The target, a bacterial DUF4065 domain-containing protein, poses a mixed chemical problem. Its site sets aromatic and aliphatic side chains among amides and charged groups, so a binder must cover greasy surface without stranding polar atoms. All structures and outcomes here are computed estimates, and none has been measured.

Target: MATVFDVAQYVRDKTGPISTIKLQKLVFYCKAWSLVWDEDPLFPEEVQAWANGPVVPALYAVHKGKFFCPEKFEQADVSRLTDAQKETIDAVLEAYSHLSPQGLVSLTHSEKPWIEARGGIPDYEICNKSISDASIAEYYSSIKV

Starting 63-residue minibinder: MSKEIREALEKIAKDLWIIIEALKEMAKEEKNKDTEISEELEYQRSIAIVAHDYVVYILLKSQ

The binder's second helix makes most of the contacts. Each mutant is compared with the parent, the best design so far. Swapped residues always belong to the binder, and the residues they touch belong to the target.

## Mutant 1

Q: I20 grazes target N52, and V50 rests on I21 and F67. What does I20S/V50N do?

A: The pair is predicted to be harmless, with no gain either. S20 has no steady contact, and N50 keeps only F67. Binder K14 reaches target Y124, which may offset the losses.

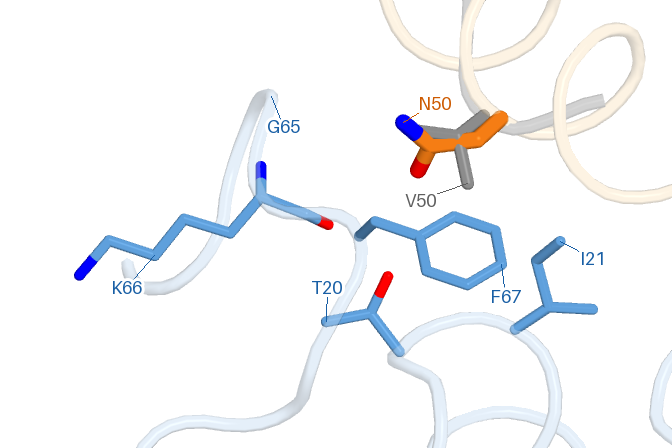
V50N near target I21 and F67, with the old side chain gray, the new one orange and target residues blue. These views use one predicted model apiece and draw its polar contacts as dashes; the text goes by what most predictions agree on, which may be fewer bonds.

## Mutant 2

Q: I20 grazes target N52, while L60 lies against W50, I126 and N128. How does I20Y/L60I fare?

A: It is predicted to be very harmful. Y20 hydrogen-bonds to Q102, but I60 loses I126. Isoleucine branches closer to the backbone and may fit this patch poorly, though the bulky tyrosine could share the blame.

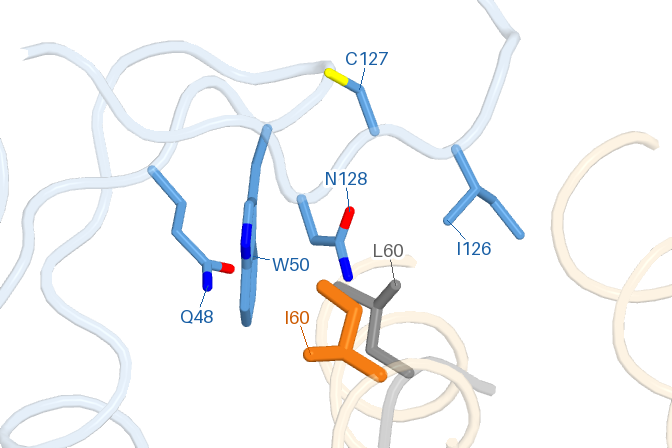
L60I beside target W50, I126 and N128.

## Mutant 3

Q: E42 meets target Q102. Y54 lies on K64 and G65, with a backbone hydrogen bond to Y60. What follows from E42K/Y54R?

A: Severe harm is predicted, and the binder cannot be placed reliably. Arginine near target K64 may be repelled, but that is a guess without a trustworthy structure.

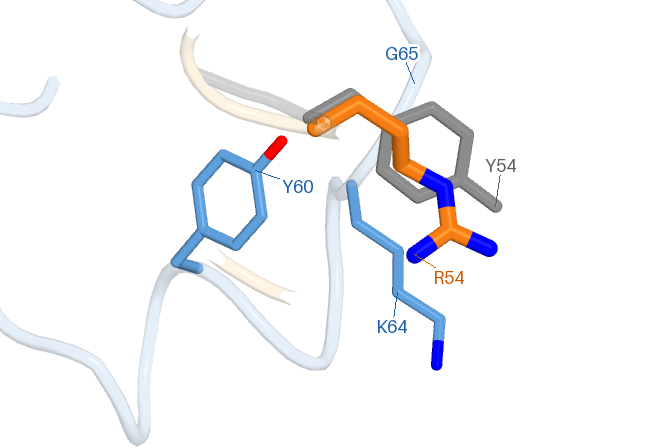
Y54R with target Y60, K64 and G65.

## Mutant 4

Q: E42 touches target Q102, while D53 packs against W50 and Y60 and hydrogen-bonds to N52. What about E42H/D53S?

A: These swaps are predicted to be very harmful. H42 still touches Q102, but S53 keeps only Y60. Serine is probably too short to bridge aspartate's partners.

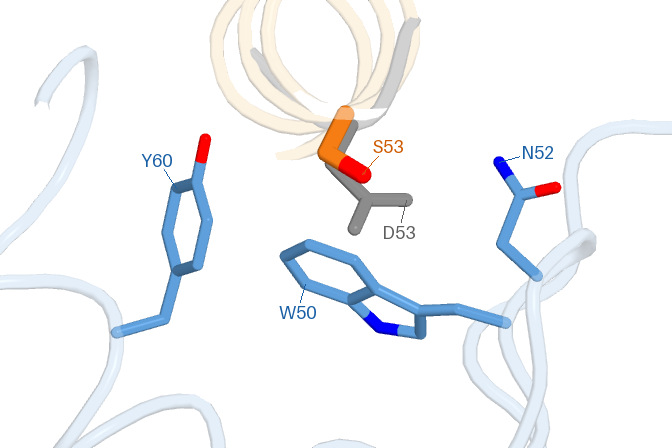
D53S among target W50, N52 and Y60.

## Mutant 5

Q: I49 contacts target I21 and N52, and Y54 covers K64 and G65. What happens with I49V/Y54V?

A: The mutant is predicted to be harmful. V49 retains both partners, whereas V54 keeps just the backbone bond to Y60. Losing the ring's broad surface is the likelier cost.

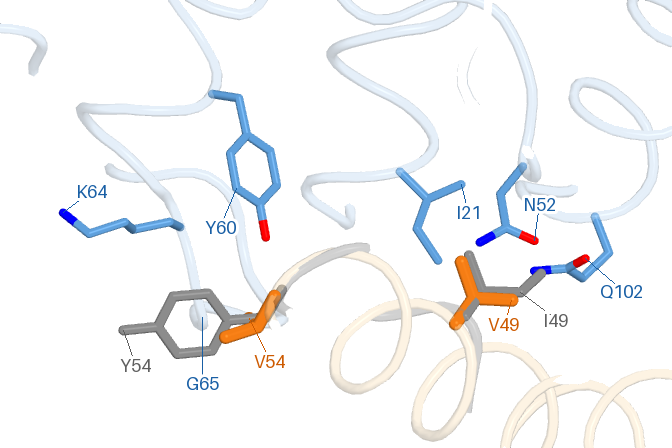
Y54V/I49V with target I21, N52, Y60, K64 and G65.

## Mutant 6

Q: I20 brushes target N52, and D53 joins W50, N52 and Y60. What is expected of I20R/D53E?

A: A harmful effect is predicted. R20 gains a hydrogen bond to N52, but E53 loses its own, along with W50. Glutamate preserves the charge, yet its extra carbon may misplace the carboxylate.

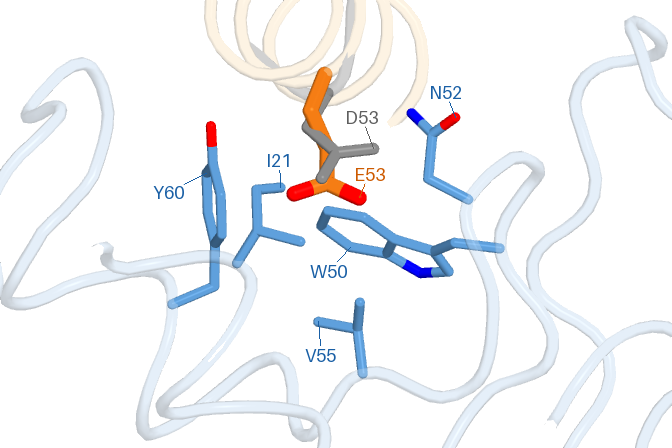
D53E near target W50, N52 and Y60.

## Mutant 7

Q: S46 touches only target F67, while I49 meets I21 and N52. How does S46D/I49V compare?

A: It is predicted to be helpful and becomes the parent. D46 packs against I21, F67 and P101 and hydrogen-bonds to Q102, as binder R45 now does. V49 keeps the same partners, so aspartate's wider contact is the likelier cause, although neither swap is tested alone.

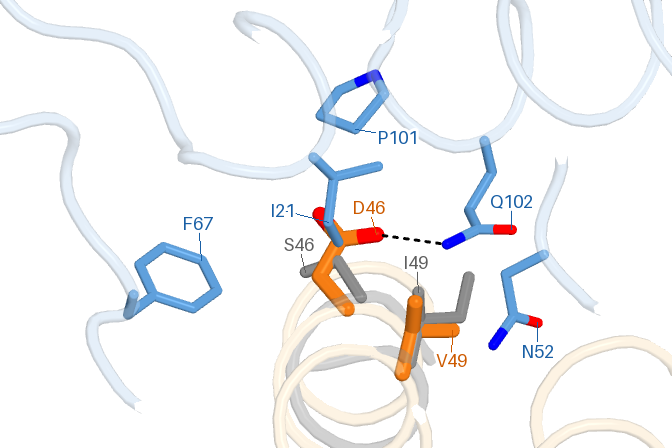
S46D/I49V against target I21, N52, F67, P101 and Q102.

## Mutant 8

Q: E42 now hardly reaches target Q102, and D53 still engages W50, N52 and Y60. What does E42Y/D53F bring?

A: The pair is predicted to be highly harmful. Y42 rests on Q102 and F53 adds I21 and V55, but the hydrogen bond to N52 disappears, as does binder D46's to Q102. Extra nonpolar contact apparently cannot replace the polar fit.

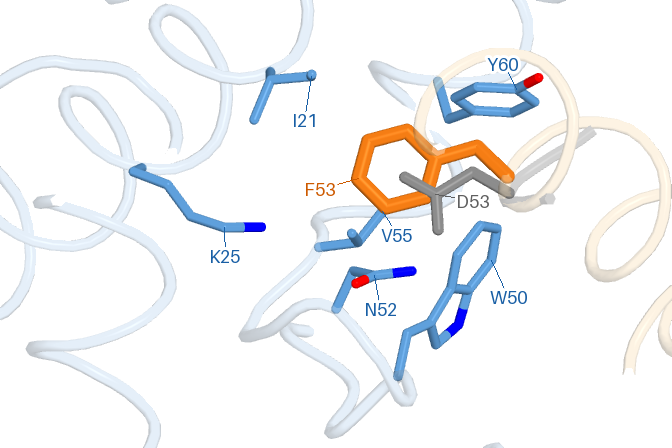
D53F amid target I21, W50, N52, V55 and Y60.

## Mutant 9

Q: V50 sits on target I21, G65 and F67, and Y57 spans W50, Y60, A61 and K64. What comes of V50N/Y57L?

A: The prediction is very harmful. N50 keeps F67 and hydrogen-bonds to T20, while L57 loses Y60 and K64. Since V50N was tolerated in mutant 1, suspicion falls on the missing ring at 57.

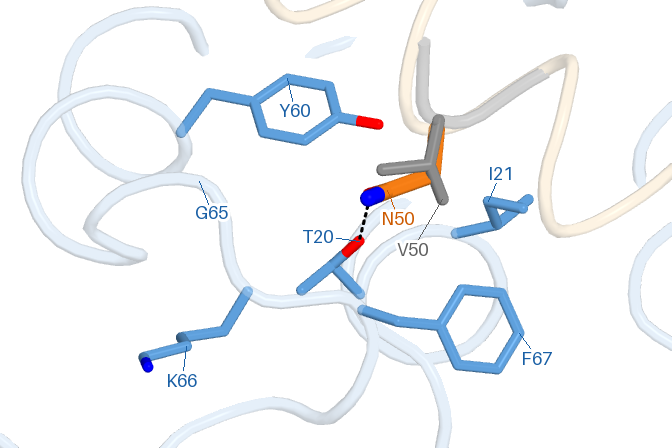
V50N near target T20, I21, G65 and F67.

## Mutant 10

Q: V49 packs against target I21 and N52, and D53 against W50 and Y60 while bonding to N52. How does V49S/D53N perform?

A: It is predicted to be harmful. S49 forms hydrogen bonds to N52 and Q102 but leaves I21, as does binder D46. N53 keeps its partners. Uncovering I21, removing a charge or both could be responsible.

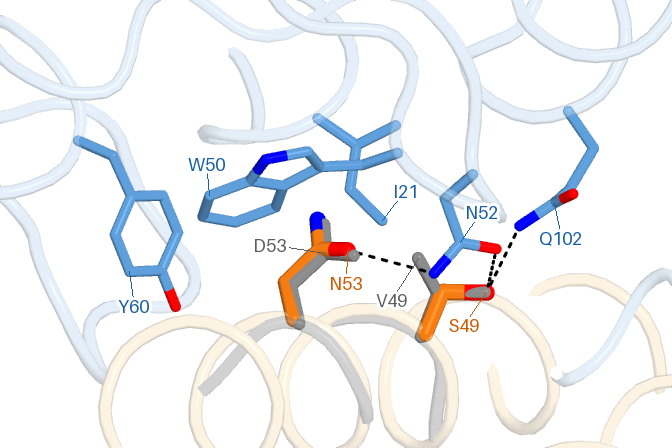
D53N/V49S with target I21, W50, N52, Y60 and Q102.

## Mutant 11

Q: Y43 leans on target F67, and Y57 on W50, Y60, A61 and K64. What results from Y43W/Y57A?

A: Harm is the predicted result. W43 adds F68, but A57 loses A61 and K64, and binder K61 comes near the like-charged target K64. The tyrosine may both fill space and separate those charges.

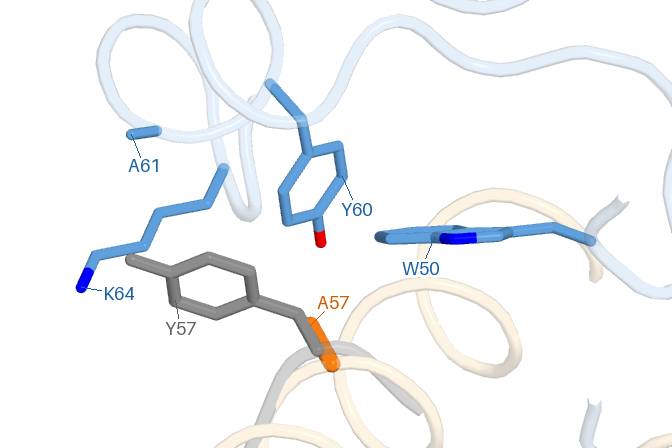
Y57A beside target W50, Y60, A61 and K64.

## Mutant 12

Q: D46 contacts target I21, F67, P101 and Q102, and D53 contacts W50, N52 and Y60. What does D46N/D53N change?

A: The amides are predicted to be harmful. Every contact survives, so contacts do not explain the result. Negative charge may matter at one or both positions.

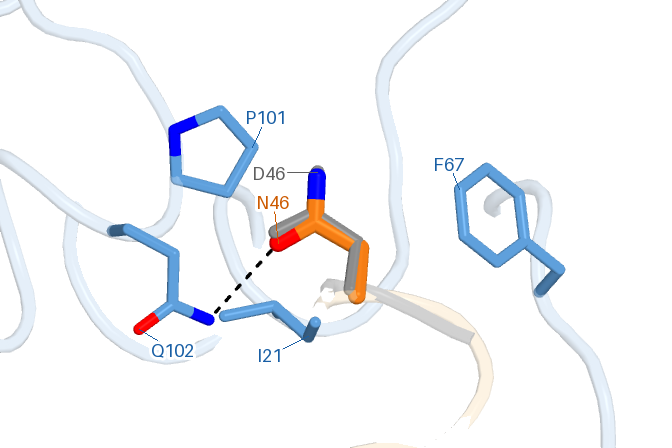
D46N near target I21, F67, P101 and Q102.

## Mutant 13

Q: D46 touches target I21, F67, P101 and Q102, while L60 touches W50, I126 and N128. What about D46S/L60I?

A: This combination is predicted to be harmful. S46 holds F67 and Q102 but gives up I21 and P101, and I60 again misses I126. Either loss of packing could account for it.

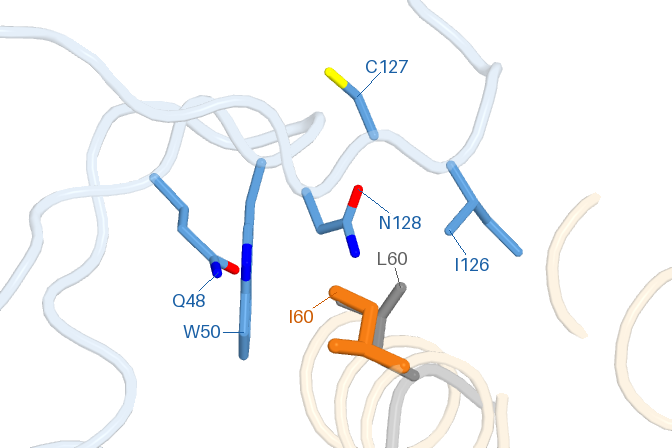
L60I with target W50, I126 and N128.

## Mutant 14

Q: D46 bonds to target Q102 beside I21, F67 and P101, and Y54 lies along K64 and G65. How does D46K/Y54R do?

A: The swaps are predicted to be severely harmful, leaving no dependable model of the complex. Both mutants containing Y54R end this way, but both also turn an acid into lysine, so added positive charge at either place is suspect.

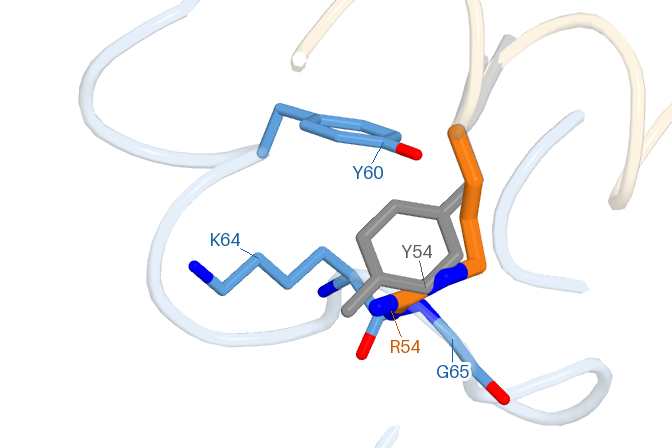
Y54R near target Y60, K64 and G65.

## Mutant 15

Q: V50 meets target I21, G65 and F67, and D53 hydrogen-bonds to N52 beside W50 and Y60. What follows from V50Q/D53L?

A: A strongly harmful effect is predicted. Q50 adds hydrogen bonds to T20 and the F67 backbone. L53 keeps the aromatic neighbours but cannot bond to N52, a loss that may outweigh those gains.

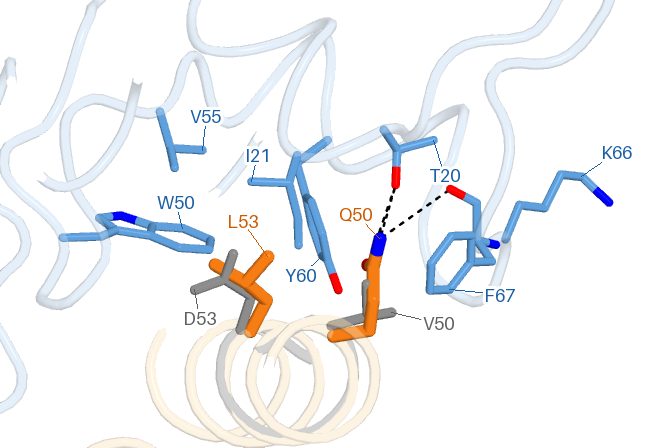
V50Q/D53L among target T20, I21, W50, Y60 and F67.

## Mutant 16

Q: R45 and D46 both hydrogen-bond to target Q102, and D46 also touches I21, F67 and P101. What happens with R45N/D46Y?

A: The mutant is predicted to be very harmful. N45 keeps its bond but loses its packing. Y46 trades Q102 for S19 and a bond to the F67 backbone, while binder Y43 loses F67. The new ring may crowd this spot.

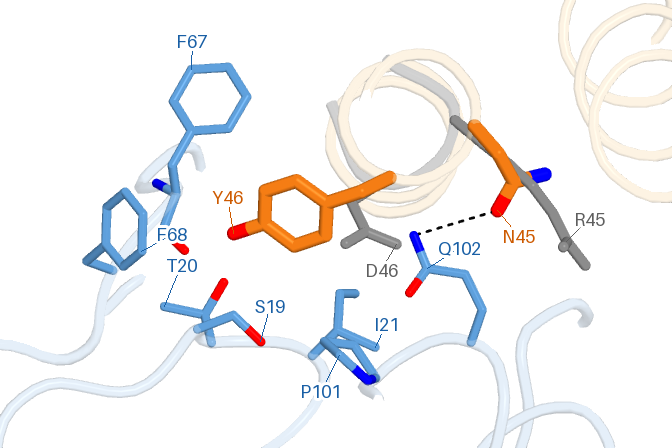
D46Y/R45N with target S19, I21, F67, P101 and Q102.

## Mutant 17

Q: E42 skims target Q102, and D53 links W50, N52 and Y60. What is the effect of E42L/D53E?

A: It is predicted to be harmful. L42 finds no steady partner, and binder D46 loses its bond to Q102. E53 retains the aromatic contacts but again fails to bond to N52, suggesting that length matters.

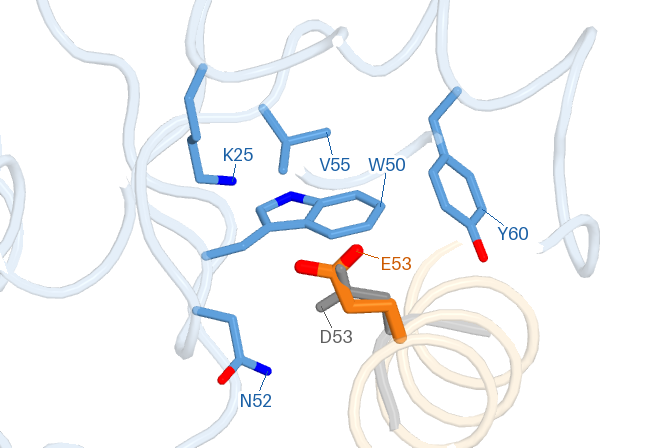
D53E beside target W50, N52 and Y60.

## Mutant 18

Q: K28 has no steady target contact, while R45 packs against Q102 and hydrogen-bonds to it. How does K28N/R45Y fare?

A: The pair is predicted to be helpful and is carried forward. Y45 lies against Q102, which N28 barely reaches. Binder K24 gains Q102 and binder L59 gains I126, although positions 45 and 46 lose their hydrogen bonds to Q102. Broader packing or reduced positive charge may explain the gain, and neither swap can be credited alone.

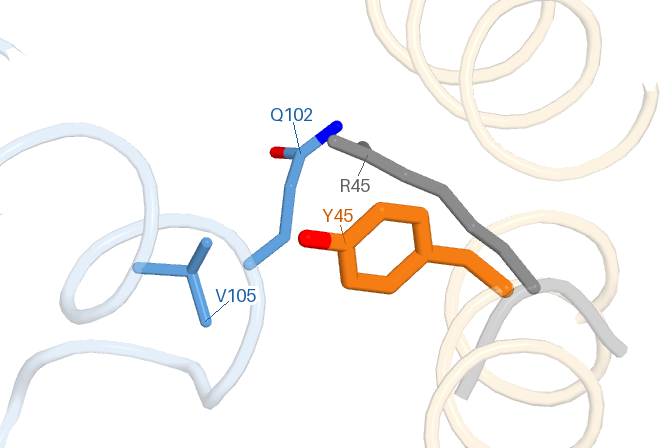
R45Y near target Q102 and V105.

## What the target wants

The best design carries K28N/R45Y/S46D/I49V. It is predicted to be a large improvement on the start, with a confidently modelled interface.

Final sequence: MSKEIREALEKIAKDLWIIIEALKEMANEEKNKDTEISEELEYQYDIAVVAHDYVVYILLKSQ

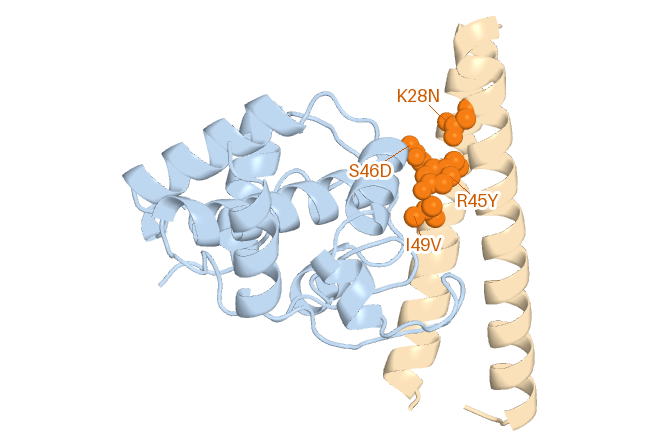
The final complex, with the target pale blue, the binder pale orange and the changed side chains as orange spheres.

Because every mutant combines swaps, preferences at single positions remain inferences. The predictions favor aspartate at binder position 53, short enough to bond to target N52 beside W50 and Y60, and at 46, beside target I21, F67 and P101. They favor tyrosines at 54 and 57 along the target's Y60 to G65 stretch, and leucine at 60 against target W50 and I126.

Valine suits binder position 49 over target I21, while 50 can accept asparagine. Tyrosine at 45, paired with N28, suits target Q102. Binder W17, H52 and V56 also carry contacts but are never varied.

The predictions argue against neutralizing or resizing the two aspartates, shrinking the tyrosines at 54 and 57, using isoleucine at 60, or adding positive charge at 42, 46 or 54. Extra contacts or hydrogen bonds alone do not guarantee better predicted binding.